Burying a hydrophobic surface is only half a binder's task when that surface is bordered by polar groups, which need new hydrogen-bond partners once they lose their water. This site on a site-specific DNA-methyltransferase (adenine-specific) from Pasteurellaceae poses that problem, with phenylalanines and leucines on its helices lying close to charged side chains and polar loops.

Target sequence: MDFEKKFTALFKSIAPQYRRSEVFYDFITIFALEFYLIIYGAQADESLRQRYQTAGEHYNEDEKQALSRLFNIIVEALEHKTYDFLGSVFMSLDLGDQYKAQYFTPSHIAHLMAAVTLSDCHSLIKKRGFLTLQEPTCGSGVMIIEAYNYLREEDFNPQQQMWAQARDLDFTAALMCYIQMTLLHIPGEVIIGNTLKDEVNYHLYTPAHIMGNWNKKLESADSYTEAEYQVIEPEPVEEPPLDIDWENEPMFY

Starting nanobody (VHH): QVQLVESGGGLVQPGGSLRLSCAASGSIIGLSEMGWYRQAPGKQRELVAHIGFLDVTDYADSVKGRFTISRDNAKNTVYLQMNSLKPEDTAVYYCNEKVRRALARLSGGPEPYDSWGQGTQVTVSS

Structures and mutational effects alike come from computational prediction, and none has been measured. Residues are numbered sequentially along each chain, without an antibody numbering scheme.

At the start, the binder's CDR1 rests on target F35, P207 and M211, CDR2 lies against the helices bearing F31 and F71, and CDR3 stretches from target V75 and E79 to Q159. Each trial mutates the incumbent, the best design so far.

Trial 1 makes D55L in CDR2, where the aspartate only grazes target E34. The mutation is predicted to weaken binding and is dropped. Leucine lies just as loosely against E34, so the contacts do not explain why removing an acid near another acid should hurt.

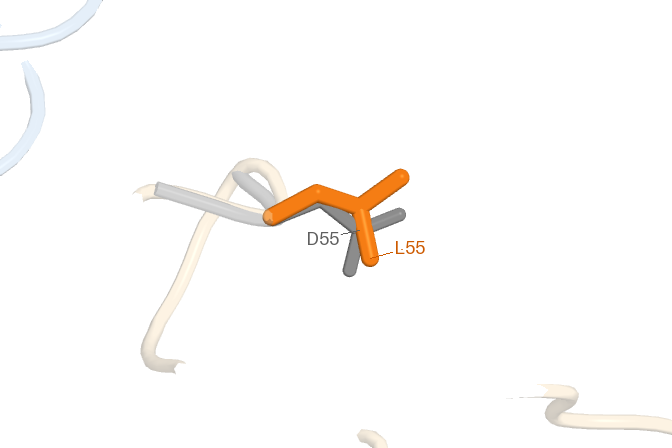
D55L, with the old side chain gray and the new one orange; target residues, blue in other close-ups, are too distant to be drawn. In every panel, a dashed line is a polar contact in that particular model; the discussion ignores those that don't recur across predictions.

Trial 2 combines G30V/E33L/R100K. In CDR1, G30 and E33 brush target I38 and N72 respectively, while R100 in CDR3 lies against target V75 and forms a salt bridge with E79. The variant comes out far behind in the prediction and is discarded. It cannot be placed reliably on the target, and no single mutation can be blamed.

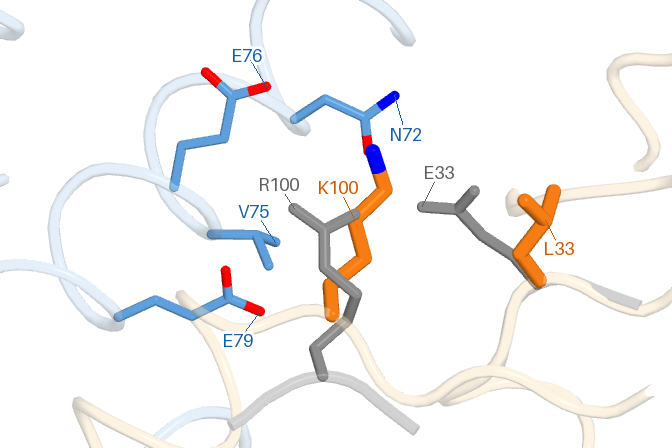
R100K and E33L, laid onto the incumbent's pose, with target N72, V75, E76 and E79.

Trial 3 tests F53I in CDR2. The phenylalanine sits against target F35 and F71, and its backbone hydrogen-bonds to S68. The change is predicted to be deleterious, so F53 stays. Isoleucine keeps only F71, although neighbouring binder L54 gains packing against target E34. A shorter, branched side chain probably cannot span this aromatic patch as a ring does.

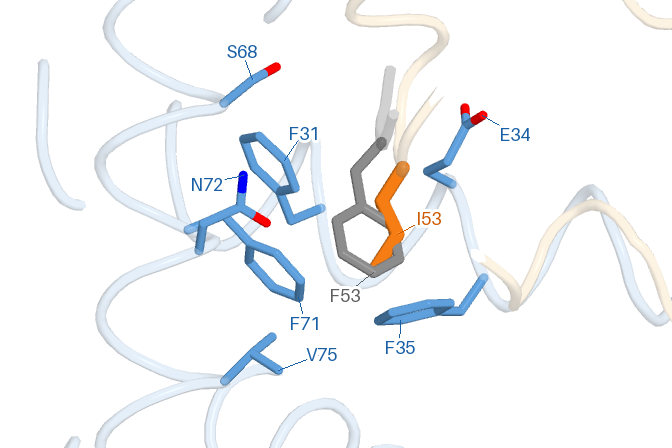
F53I among target residues including F31, F35, S68 and F71.

Trial 4 makes S27T at a CDR1 position that skims target M211. It is predicted to be neutral, and the incumbent stands. Threonine finds no lasting contact, and binder A102 loses its packing with target E79. Position 27 seems too peripheral for an added methyl group to matter.

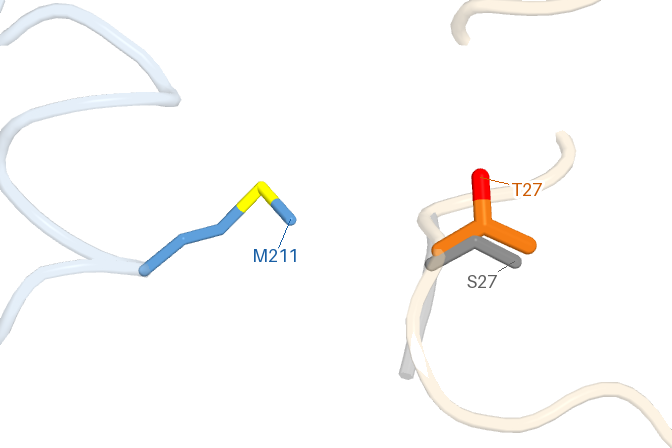
S27T beside target M211.

Trial 5 introduces L106N in CDR3. The leucine lies against target R152, N157 and Q159, with a backbone hydrogen bond to Q159. The variant comes out far ahead in the prediction and becomes the incumbent. The pose shifts: N106 only grazes R152, binder R101 meets target H185, and binder A102 leaves target L78 and E79. These contacts hardly explain so large a gain, though a small amide may suit these polar surroundings better than a hydrocarbon.

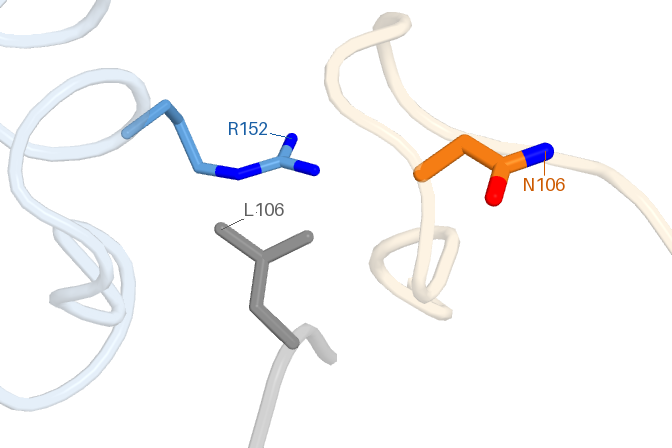
L106N near target R152, with the old binder laid onto the new pose.

Trial 6 applies V99A/N106L/P110S to CDR3. V99 has no regular partner, N106 brushes target R152, and P110 rests on target L184. Together they are predicted to weaken binding, and none is kept. In a shifted pose, L106 regains its earlier contacts and adds target P158, A99 skims E79, S110 leaves the target, and binder R101 loses H185. Restoring leucine plausibly contributes, given trial 5, but the other mutations may share the cost.

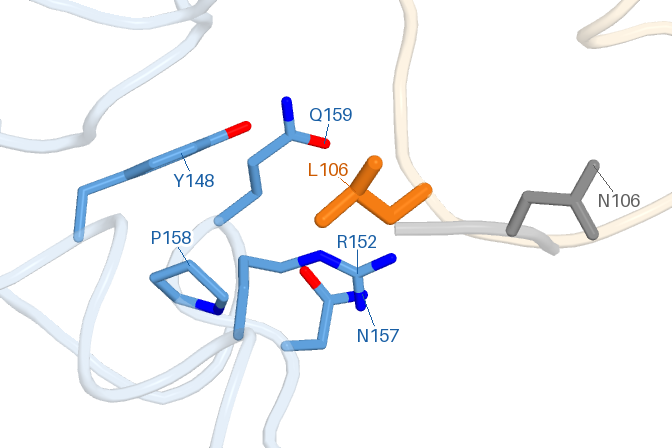
N106L with target R152, N157, P158 and Q159, the old binder overlaid on the new pose.

Trial 7 makes R100G/R105D/P110A, also in CDR3. R100 contacts target V75 and pairs with E79, R105 lightly touches target R152, and P110 lies on L184. The combination is predicted to be deleterious and is set aside. All three new residues make only marginal contact, while the binder shifts so that its A102 and L103 form backbone-to-backbone hydrogen bonds with target H185 and L183. Those bonds apparently do not repay the lost salt bridge and packing.

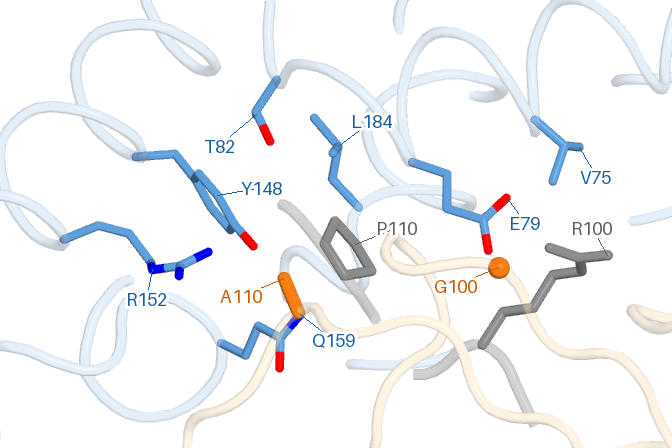
R100G and P110A with target residues including V75, E79, R152 and L184.

Trial 8 tests F53Y/L54K/S107L. F53 now nestles among target F31, F35, F71, N72 and V75, L54 contacts I30 and F31, and S107 grazes R152. Binding is predicted to weaken sharply, and the incumbent remains. No dependable pose emerges. Burying a hydroxyl or a charge in the hydrophobic patch could be costly, but the trial does not separate the three mutations.

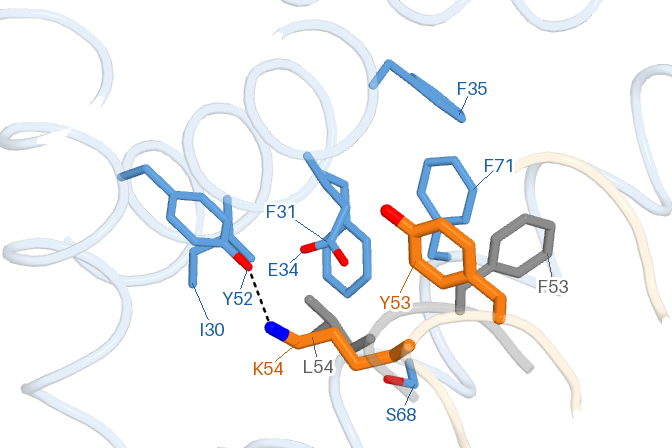
F53Y and L54K with target residues including I30, F31, F35 and F71.

Trial 9 makes L54W. Besides touching target I30 and F31, the leucine hydrogen-bonds through its backbone to E34. The mutation is predicted to strengthen binding and is carried forward. Tryptophan keeps those contacts, adds packing against target E34, G56, K64 and L67, and hydrogen-bonds to target Y52. The larger ring probably fills space that leucine leaves empty, while its NH finds a polar partner.

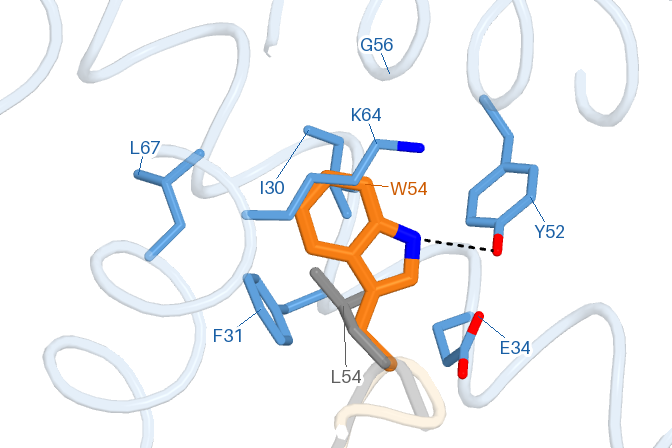
L54W amid target I30, F31, E34, Y52, G56, K64 and L67.

Trial 10 brings L103A/A104Q/Y113E into CDR3. L103 leans on target N157 and Q159, the backbone of A104 hydrogen-bonds to R152, and Y113 has no consistent contact. The set is predicted to be beneficial, and all three join the incumbent. In a new pose, A103 touches target H185, and its backbone bonds to Q159 and the backbone of L183. Q104 merely brushes Q159, and E113 stays unengaged. Binder R100 trades V75 and its E79 salt bridge for a hydrogen bond to the backbone of target T182. A smaller residue at 103 may let the loop settle closer.

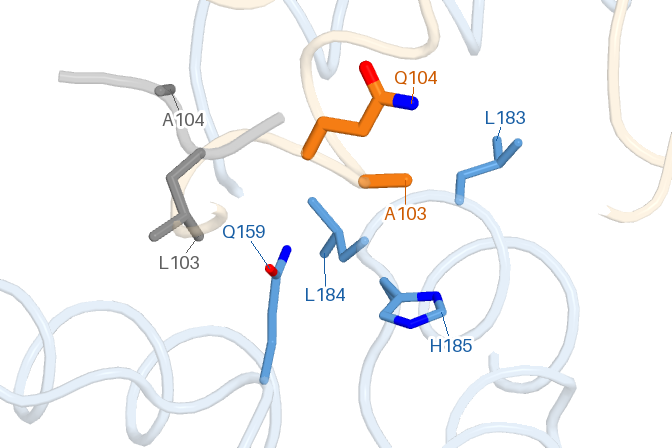
L103A and A104Q with target Q159, L183, L184 and H185, the old binder laid onto the new pose.

Trial 11 reverses one of these with A103L, at the alanine that engages target Q159, L183 and H185. The reversion comes out behind in the prediction, so alanine stays. Leucine touches L183 and H185 but loses the backbone hydrogen bonds, and binder R100 returns to V75 at the expense of T182. This isolates a contribution from A103, probably because its small size lets the two backbones meet.

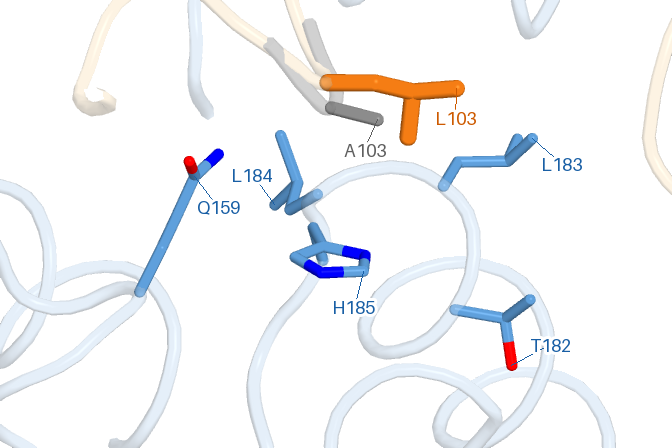
A103L with target Q159, T182, L183, L184 and H185.

Trial 12 moves next door with A102L. The alanine sits against target L78 and E79, with a backbone hydrogen bond to Q159. Weaker binding is predicted, and A102 is retained. Leucine preserves those contacts, but binder R100 loses target T182 and binder R101 loses E79. The extra bulk seems to dislodge its neighbours in the loop.

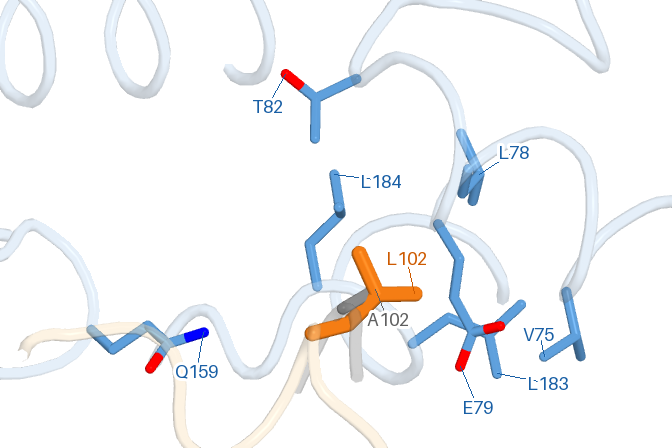
A102L with target residues including L78, E79 and Q159.

Trial 13 combines E33I/R100Y/N106Q. By now E33 hydrogen-bonds to target N72, R100 to the T182 backbone, and N106 to Y148, R152 and, through its own backbone, N157. The variant falls behind in the prediction and is not kept. The pose shifts, Y100 lands on target F35 and F71, and I33 and Q106 only skim N72 and R152. The new aromatic packing apparently cannot replace the lost hydrogen bonds, though each mutation's share is unknown.

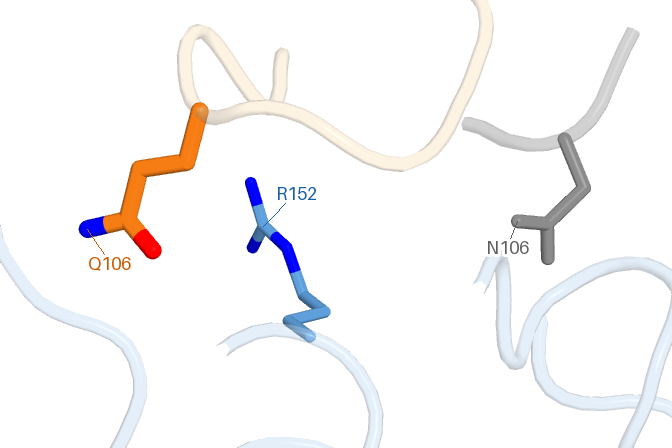
N106Q near target R152, with the old binder overlaid on the new pose.

Trial 14 makes G30K in CDR1, where the glycine lightly touches target F35 and I38. It is predicted to be strongly deleterious and is rejected. The variant has no reliable pose. Lysine may not fit, or the loop may need a backbone shape that favors glycine; either would be consistent with trial 2, which includes G30V.

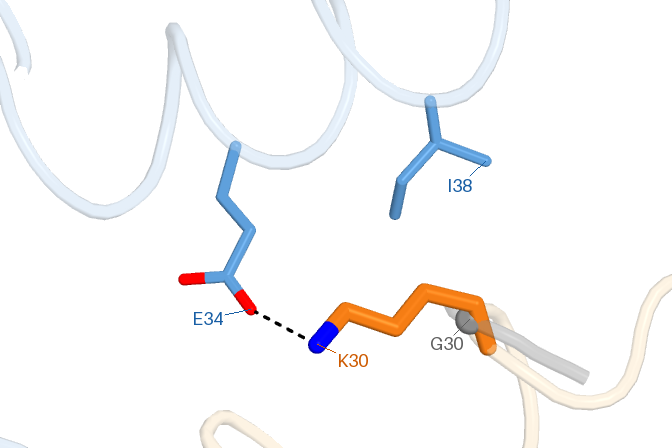
G30K with target E34 and I38.

The best design overall is that of trial 10, carrying L54W/L103A/A104Q/L106N/Y113E. It comes out far ahead of the start in the prediction, with a confidently modelled interface.

Final sequence: QVQLVESGGGLVQPGGSLRLSCAASGSIIGLSEMGWYRQAPGKQRELVAHIGFWDVTDYADSVKGRFTISRDNAKNTVYLQMNSLKPEDTAVYYCNEKVRRAAQRNSGGPEPEDSWGQGTQVTVSS

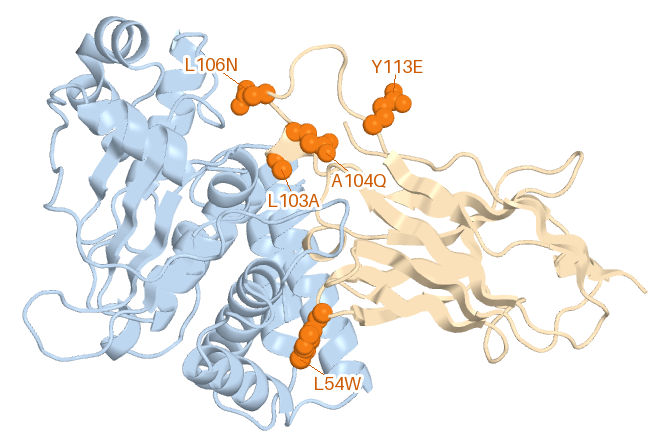
The final complex, with the target pale blue, the binder pale orange and the side chains that differ from the start as orange spheres.

Against this target, the predictions favor an aromatic anchor in CDR2. Binder F53 covers the patch around target F35 and F71, while W54 reaches from target F31 to L67 and hydrogen-bonds to Y52. CDR1 supports them with hydrophobic I28 and L31, which meet target M211, F35 and P207.

In CDR3 they favor small or polar residues: alanines at 102 and 103, whose backbones engage target Q159 and L183, and asparagine at 106 beside target Y148, R152 and N157. Binder E33 and R100 supply further hydrogen bonds, but are tested only in combinations, as are Q104 and E113, whose own value is unknown. The predictions argue against leucine at binder positions 55, 102, 103 and 106, isoleucine at 53 and lysine in place of G30, and, less certainly, against added charge in the aromatic anchor.